# Tracing changes in an antibody Fv against a sulfurtransferase TusA family protein

The target is a sulfurtransferase TusA family protein: MATPEELSQLTPEKKVDARGTPCPGPLLEVKRAITSLSIGGVMELLSADESTNKDVPRWAKKMGHEYLGVVEEAGYWRIFVKRGK

The starting Fv, numbered sequentially along its heavy (H:) and light (L:) chains, is: VH: EVQLVQSGAEVKKPGSSVKVSCKASGGTFSDYAYSWVRQAPGQGLEWMGVIILFFDRTDYAQKFQGRVTITADESTSTAYMELSSLRSEDTAVYYCARDGDSGSGMALAYWGQGTLVTVSS VL: NFMLTQPHSVSESPGKTVTISCTRSSGNIGTILVQWYQQRPGSAPTTVIYRNNERPSGVPDRFSGSIDSSSNSASLTISGLKTEDEADYYCQSYDFSVKSVVFGGGTKLTVL

This is the structural model for those sequences.
């Protein structure tokens, strides 16, 4: 799992801002964005929903993707996932 | 075309349970979230909970926690809502609703026709 | 937890403009997204505005949505009112702190 500094130096292929998205928006945006990435590509998800911090890593592992880590901001999280398959 | 077709009206006695079905078509069933919303006669919309199939996650409104169970059967593309320990104030039309296609950001984009559940002694 | 408060009823004449308010009880309206639904008698609701100000395909451009930070509210504006616009209107958002959808109480629009 990368440090916040390492994550902040990444250039994600896709950045998805889901901080105001109605339920269940942030989780659906993850699923949509990952299918549009190149294999090995990285996405950054912005979410104000704390449960996303647990749901995304579990889903990524289940689906064969790589959870790279999270950067906590004031009132939201920046979550990084790399497409594996 | 997205369609949500619900089971027919039911009349129930206090203390019993009801299970309403919502058969979805148009798109891949497991790609979406399915909410349940009810509306008592002459009253507003009240959200009950959601099942998010691809995350294996179900959230319930606090008011219904412990009485509502939301499930789905992927083989029949059908979502279910079961409400237990029924009271007269549970008399309502129960709707299922699906979110919009990925990227639209549209919550509760498609609605079923509603199922009237009447609770009377 | 926050609530969304709507007027119980509003009325206006055909051809005129009406605005329906949706006031957030606590916290900042600017940190959530607001949807608006139209419900005609005997029918399921349909979306007329989502993400504060976007219209689904097929919704006329005389429907618009806005946010007012000073009053901590969202608004649905319907211009060029038609008798077919007579319906109940609900605002809706999401409370991340309790992972729950929040509806406003609904507004009955009468077109006289």
């Amino acid at each position: 799992m990368a440090t916040p500094e390492e994550l902040s130096q990444l250039t994600p292929e896709k950045k998805v801002d889901a901080r105001g998205t109605p339920c269940p928006g942030p989780l659906l945006e993850v699923k949509r964005a990952i299918t549009s990435l190149s294999i090995g590509g990285v996405m950054e998800l912005l979410s104000a929903d704390e449960s996303t911090n647990k749901d995304v890593p579990r889903w990524a592992k289940k689906m064969g993707h790589e959870y790279l880590g999270v950067v906590e901001e004031a009132g939201y999280w920046r979550i990084f996932v790399k497409r594996g398959k | 075309e997205v369609q949500l077709v619900q089971s027919g009206a039911e009349v129930k006695k206090p203390g019993s349970s009801v299970k309403v079905s919502c058969k979805a078509s148009g798109g891949t069933f497991s790609d979406y979230a399915y909410s349940w919303v009810r509306q008592a006669p002459g009253q507003g919309l009240e959200w009950m909970g959601v099942i998010i199939l691809f995350f294996d996650r179900t959230d319930y409104a606090q008011k219904f926690q412990g009485r509502v169970t939301i499930t789905a059967d992927e083989s029949t593309s059908t979502a279910y809502m079961e409400l237990s320990s029924l009271r007269s104030e549970d008399t309502a039309v129960y709707y299922c609703a699906r979110d919009g296609d990925s990227g639209s950001g549209m919550a509760l984009a498609y609605w079923g026709q509603g199922t009237l559940v009447t609770v009377s002694s | 937890n926050f609530m969304l408060t709507q007027p119980h009823s509003v009325s206006e004449s055909p051809g005129k403009t009406v605005t329906i308010s949706c006031t957030r009880s606590s916290g900042n309206i600017g940190t959530i997204l607001v949807q608006w639904y139209q419900q005609r008698p005997g029918s399921a609701p349909t979306t007329v505005i989502y993400r504060n100000n976007e219209r689904p395909s097929g919704v006329p451009d005389r429907f618009s949505g806005s946010i007012d930070s000073s009053s901590n509210s969202a608004s649905l504006t319907i211009s060029g009112l038609k008798t077919e616009d007579e319906a109940d209107y609900y605002c809706q958002s999401y409370d991340f702190s309790v992972k729950s959808v929040v509806f406003g109480g609904g507004t009955k629009l009468t077109v006289l």

All structures and effects here come from comparing computer predictions of the complex, and none is measured.

## H:I52N

Asparagine replaces H:Ile52 in CDR-H2. The starting Fv, our first reference, cannot be placed reliably on the target, so the isoleucine's contacts are unknown. The mutant is a poorer predicted binder and is dropped. Its placement is also uncertain, leaving no contacts to explain the result.

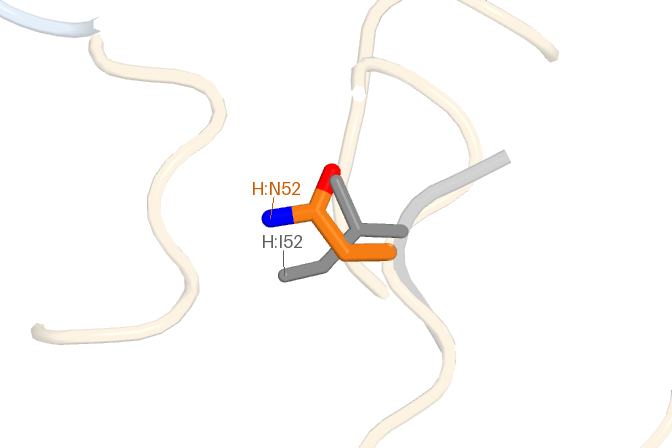
H:I52N, with the old binder laid onto the new pose, the old side chain gray and the new one orange; target residues, blue in close-ups, are too distant to draw here. Here and below, any dashes link polar atoms that lie close in one sampled model; the text goes by what most predictions agree on, which may be fewer bonds.

## L:Y94R

In CDR-L3, the aromatic L:Tyr94, with no known partner, becomes a positively charged arginine. The predicted effect is negative, and the tyrosine stays. No dependable binding mode emerges, so the cause is unclear.

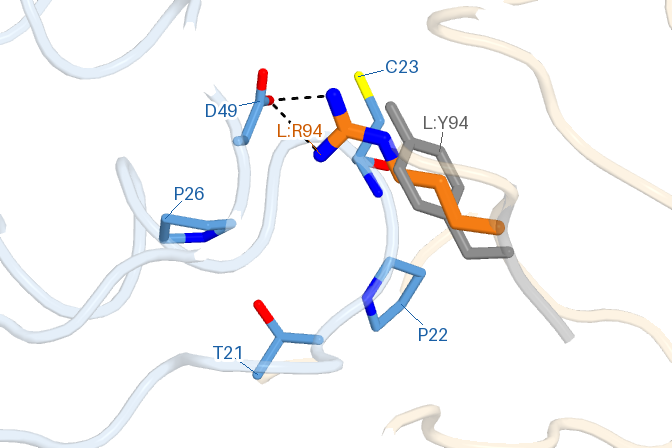
L:Y94R with target Thr21, Pro22, Cys23, Pro26 and Asp49.

## H:F54R + H:D56G + H:S102G + H:A107S

This mutant alters H:Phe54 and H:Asp56 in CDR-H2 and H:Ser102 and H:Ala107 in CDR-H3, none with assignable contacts. It underperforms in silico and is set aside. Its position remains unresolved, though the added glycines might loosen both loops.

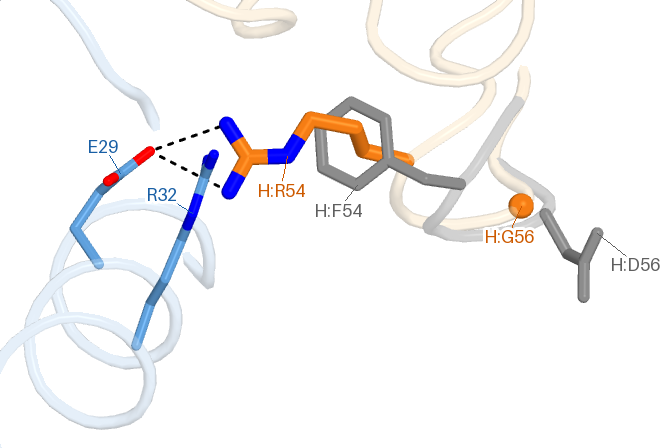
H:F54R + H:D56G with target Glu29 and Arg32, the old binder laid onto the new pose.

## H:D31K + H:F54K + H:R57T + L:L33Y

Lysines replace H:Asp31 in CDR-H1 and H:Phe54, while H:Arg57 in CDR-H2 becomes threonine and L:Leu33 in CDR-L1 becomes tyrosine. What the old residues touch is unknown. The combination is computed to be unfavorable, so the starting Fv remains the reference. Without a trustworthy complex, the loss goes unexplained.

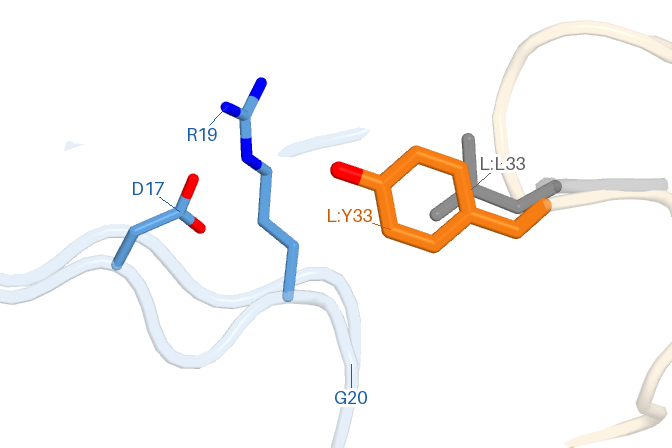
L:L33Y with target Asp17, Arg19 and Gly20, the old binder laid onto the new pose.

## L:V101W

L:Val101, a CDR-L3 residue with no established contact, grows into tryptophan. This change is predicted to boost binding greatly, and the mutant becomes the reference. The Fv now adopts a well-defined position, with L:Trp101 against target Pro22. Aromatic faces pair well with proline rings, so the broad indole probably supplies an anchor that valine is too small to offer.

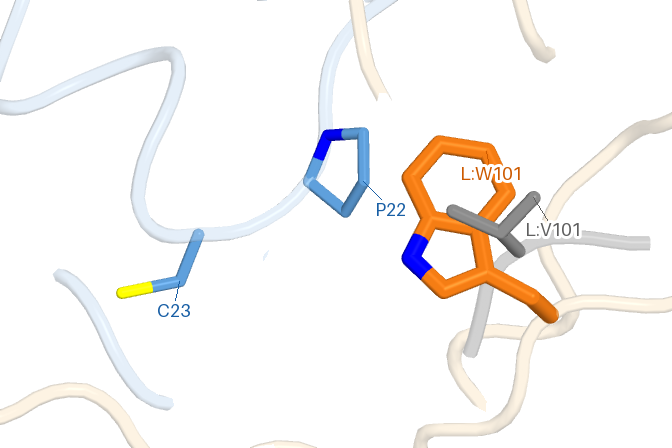
L:V101W with target Pro22 and Cys23.

## L:L33Q

Glutamine replaces L:Leu33, which rests on target Gly20 and shares a backbone-to-backbone hydrogen bond with it. Predicted binding is essentially unchanged, and leucine is kept. Glutamine preserves both interactions, and the bond's independence from the side chain may explain the tolerance. Elsewhere, target Cys23 trades H:Ile52 and H:Arg57 for L:Tyr94, and H:Asp99 leaves target Pro24.

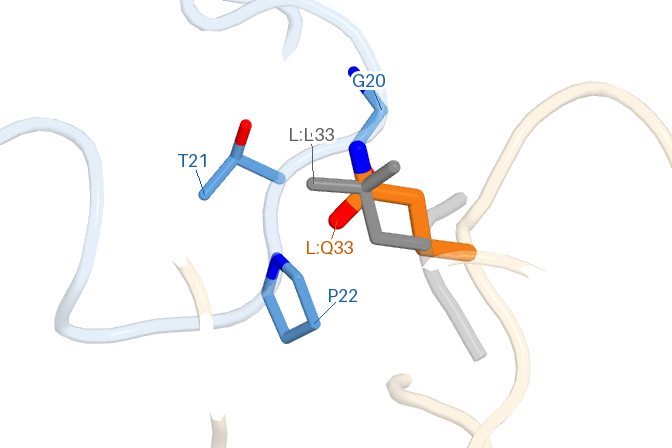
L:L33Q with target Gly20, Thr21 and Pro22.

## H:F55E + H:D99K + L:Y94L + L:F96Y

These changes remove H:Phe55 (CDR-H2), which meets target Leu27, Asp55 and Arg58, and H:Asp99 (CDR-H3), which touches target Pro24. They also replace L:Tyr94 and L:Phe96, both on target Pro22, the latter reaching target Ala48 and Asp49 too.

The mutant is a far poorer predicted binder and is discarded. It no longer docks reliably. Charge beside target Leu27 or a missing ring at target Pro22 could be responsible, but the effects cannot be separated.

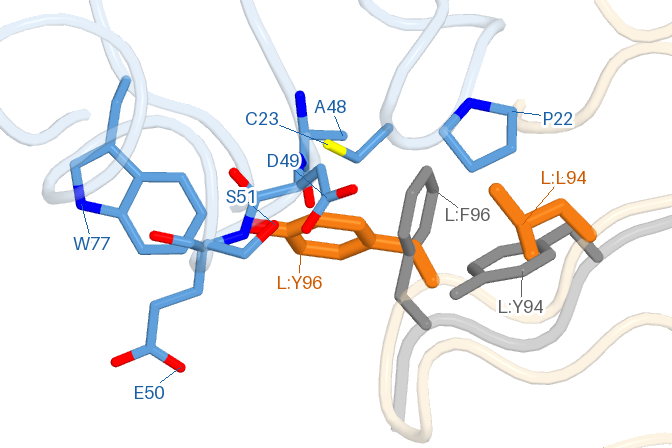
L:F96Y + L:Y94L laid onto the earlier pose, with target residues including Pro22, Cys23, Ala48 and Asp49.

## L:T31A + L:I32D + L:L33P + L:E54K

Of the residues changed here, L:Thr31 and L:Ile32 in CDR-L1 only graze target Gly20, L:Leu33 hydrogen-bonds to it, and L:Glu54 in CDR-L2 has no consistent partner. The predicted effect is strongly negative, and the reference stands. The defined binding mode disappears. Proline, lacking a backbone NH, is one suspect, although any of the changes may contribute.

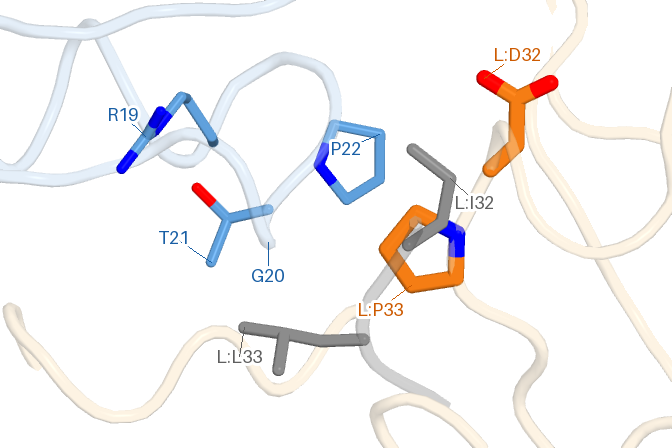
L:L33P + L:I32D with target Arg19, Gly20, Thr21 and Pro22.

## H:I52L + L:T31A + L:I32N + L:L33F

H:Ile52, lying against target Cys23 and Pro24, becomes leucine, while the CDR-L1 stretch beside target Gly20 becomes alanine, asparagine and phenylalanine. Together the changes are predicted to diminish binding, and the set is not kept.

H:Leu52 touches target Pro24 and Leu27, and CDR-L1 retains its contacts. However, H:Phe54, H:Phe55 and H:Asp99 part from target Leu27, Asp55 and Pro24, respectively. Looser heavy-chain packing may be the cost, though no single change can be blamed.

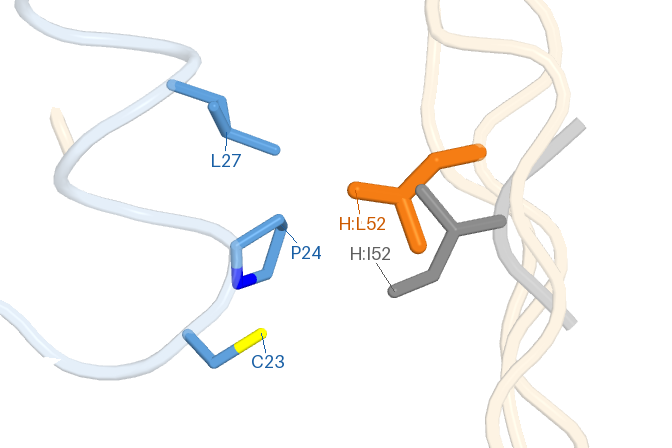
H:I52L with target Cys23, Pro24 and Leu27.

## H:F55Y + H:G103P + H:G105L + L:W101A

H:Phe55, on target Leu27 and Asp55, gains a hydroxyl, and L:Trp101, on target Pro22, shrinks to alanine. In CDR-H3, proline replaces H:Gly103, which brushes target Arg32, and leucine replaces H:Gly105, which has no stable contact. This mutant underperforms badly in silico and is dropped. Its placement becomes uncertain, plausibly in part because the indole that first settled the complex is gone.

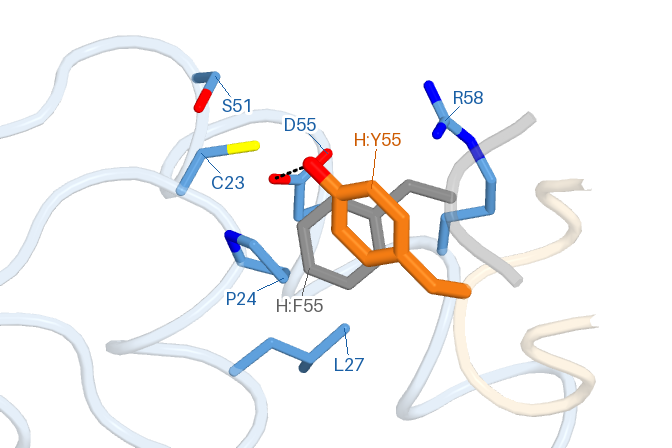
H:F55Y with target residues including Leu27, Asp55 and Arg58.

## L:L33P

Proline alone now replaces L:Leu33, the backbone partner of target Gly20. The change is computed to be unfavorable, so leucine stays. L:Pro33 touches target Gly20 and Pro22, but the hydrogen bond is lost, probably the main cost, since glutamine keeps it and is tolerated. Farther away, H:Ile52 and H:Arg57 release target Cys23, and H:Phe54 moves from target Leu27 to Trp59.

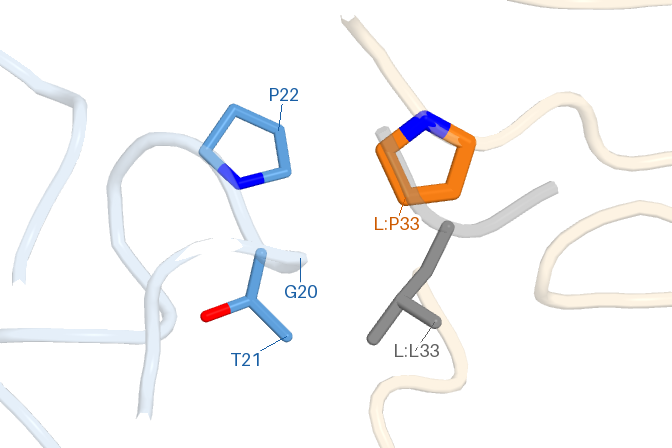
L:L33P with target Gly20, Thr21 and Pro22.

## L:Y94M

L:Tyr94, which sits against target Pro22, becomes methionine. The result is a much poorer predicted binder, and tyrosine is retained. No reliable complex remains, suggesting that a flexible hydrophobic chain cannot stand in for tyrosine's flat ring against the proline.

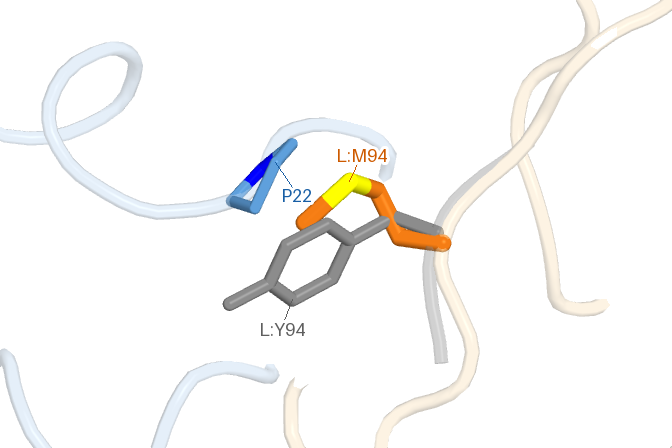
L:Y94M laid onto the earlier pose, with target Pro22.

## L:L33F

Phenylalanine alone now replaces L:Leu33 at target Gly20. The mutant outperforms the reference in silico and takes its place, carrying L:V101W along. L:Phe33 keeps the backbone bond and the packing while also reaching target Thr21, as does neighboring L:Ile32. The larger ring seems to cover more of this target loop without disturbing the backbone pairing.

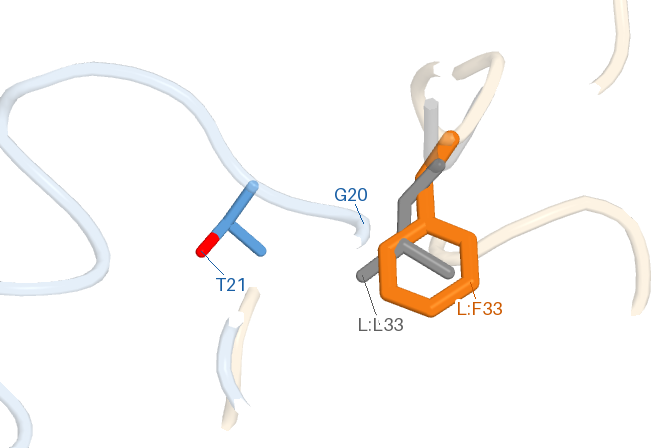
L:L33F with target Gly20 and Thr21.

## H:F55Y

Tyrosine replaces H:Phe55, which now nestles against target Leu27, Asp55 and Trp59 and has a backbone hydrogen bond with target Arg58. The added hydroxyl is predicted to diminish binding sharply, so phenylalanine stays.

H:Tyr55 touches and hydrogen-bonds to target Asp55 and Arg58 but leaves Leu27 and Trp59, while L:Ile32 loses target Thr21 and Pro22. The polar bonds apparently fail to repay the lost hydrophobic packing.

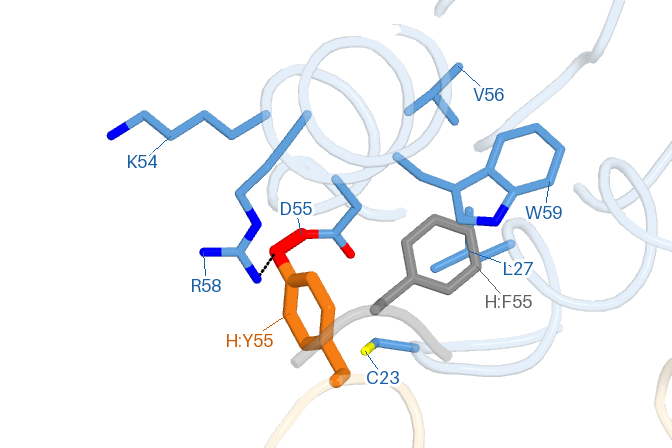
H:F55Y with target residues including Leu27, Asp55, Arg58 and Trp59.

## H:F54K + L:F33P + L:E54K + L:W101A

Lysines replace H:Phe54, which lies on target Leu27, Leu28 and Lys31, and L:Glu54, which lacks a regular partner. L:Phe33, on target Gly20 and Thr21, becomes proline, and L:Trp101, on target Pro22, becomes alanine. The set is computed to be highly unfavorable and is rejected. The Fv has no clear placement, probably because aromatic packing is stripped from both chains at once.

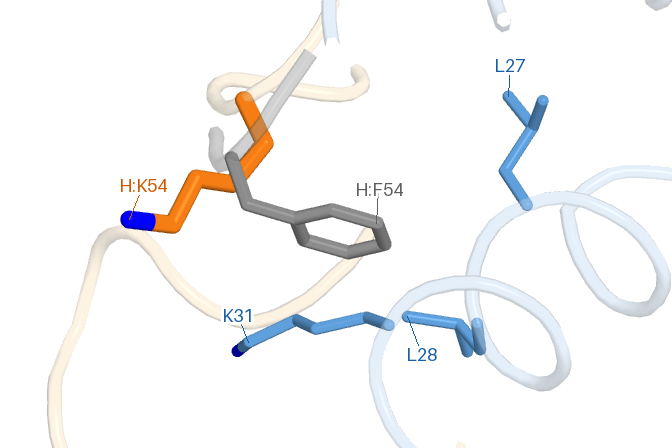
H:F54K with target Leu27, Leu28 and Lys31.

## H:I52L + H:D99E + H:D101E + L:I32L

Leucines replace H:Ile52, on target Pro24, and L:Ile32, on target Thr21 and Pro22. In CDR-H3, glutamates replace H:Asp99, also on target Pro24, and H:Asp101, which makes no lasting contact. The predicted effect is positive, and the mutant becomes the reference.

The Fv shifts on the target. H:Glu99 meets target Leu28 and forms a salt bridge with target Arg32, which H:Glu101 only skims. H:Leu52 spans target Pro24 and Leu28, and L:Leu32 covers target Gly20 and Thr21. H:Asp31 gains a backbone hydrogen bond with target Arg32, H:Val50 takes over from H:Ala33 at target Pro24, and H:Phe54 exchanges target Leu27 and Leu28 for Met63.

Glutamate's longer reach toward the arginine is a plausible reason, but credit belongs to the whole set, especially as H:I52L also appears in an earlier mutant that underperforms in silico.

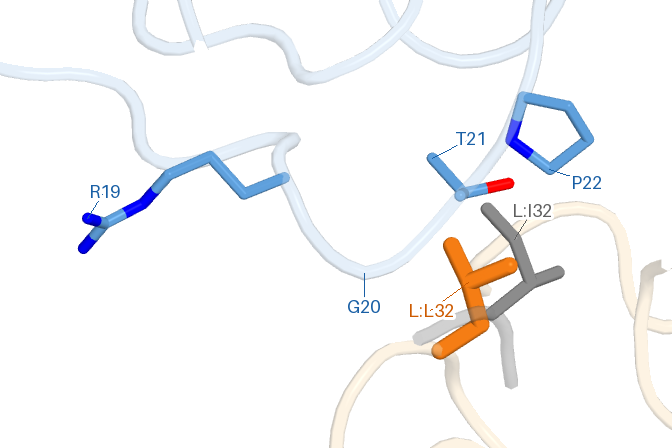
L:I32L with target Arg19, Gly20, Thr21 and Pro22.

## The resulting Fv

The best design overall carries H:I52L + H:D99E + H:D101E + L:I32L + L:L33F + L:V101W and is a far better predicted binder than the start.

Its sequence is: VH: EVQLVQSGAEVKKPGSSVKVSCKASGGTFSDYAYSWVRQAPGQGLEWMGVILLFFDRTDYAQKFQGRVTITADESTSTAYMELSSLRSEDTAVYYCAREGESGSGMALAYWGQGTLVTVSS VL: NFMLTQPHSVSESPGKTVTISCTRSSGNIGTLFVQWYQQRPGSAPTTVIYRNNERPSGVPDRFSGSIDSSSNSASLTISGLKTEDEADYYCQSYDFSVKSWVFGGGTKLTVL

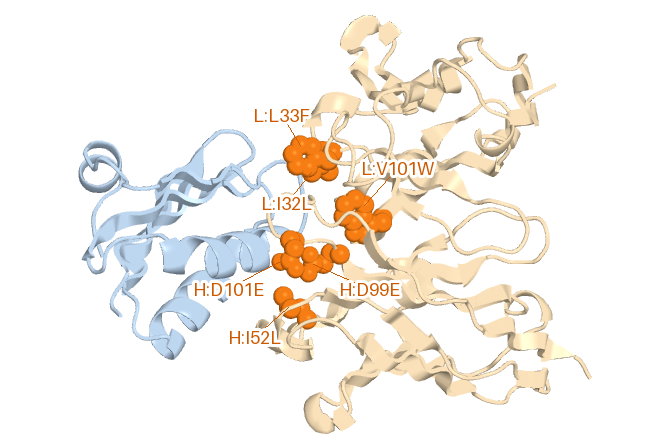
The whole final complex, with the target pale blue, the binder pale orange and side chains that differ from the start as orange spheres.

## What this target wants from a binder

The predictions favor aromatic rings around target Pro22. L:Trp101 and L:Tyr94 are each supported by a single-change mutant, and L:Phe96 completes the cluster. Next door, they favor a residue at L:33 that keeps the backbone bond to target Gly20, with phenylalanine the best of those tried.

On the target's helices, the favored design places hydrophobic side chains: H:Leu52 at Leu28, H:Phe54 at Lys31 and Met63, and H:Phe55 at Leu27 and Trp59. Modelled salt bridges join H:Glu99 to target Arg32, H:Asp31 to target Lys31 and H:Arg57 to target Asp55, though none is tested alone.

The predictions argue against proline at L:33, methionine or arginine at L:94, and even an added hydroxyl on H:Phe55. Charged residues at H:54 or H:55 and alanine at L:101 also look best avoided, although they appear only in combinations.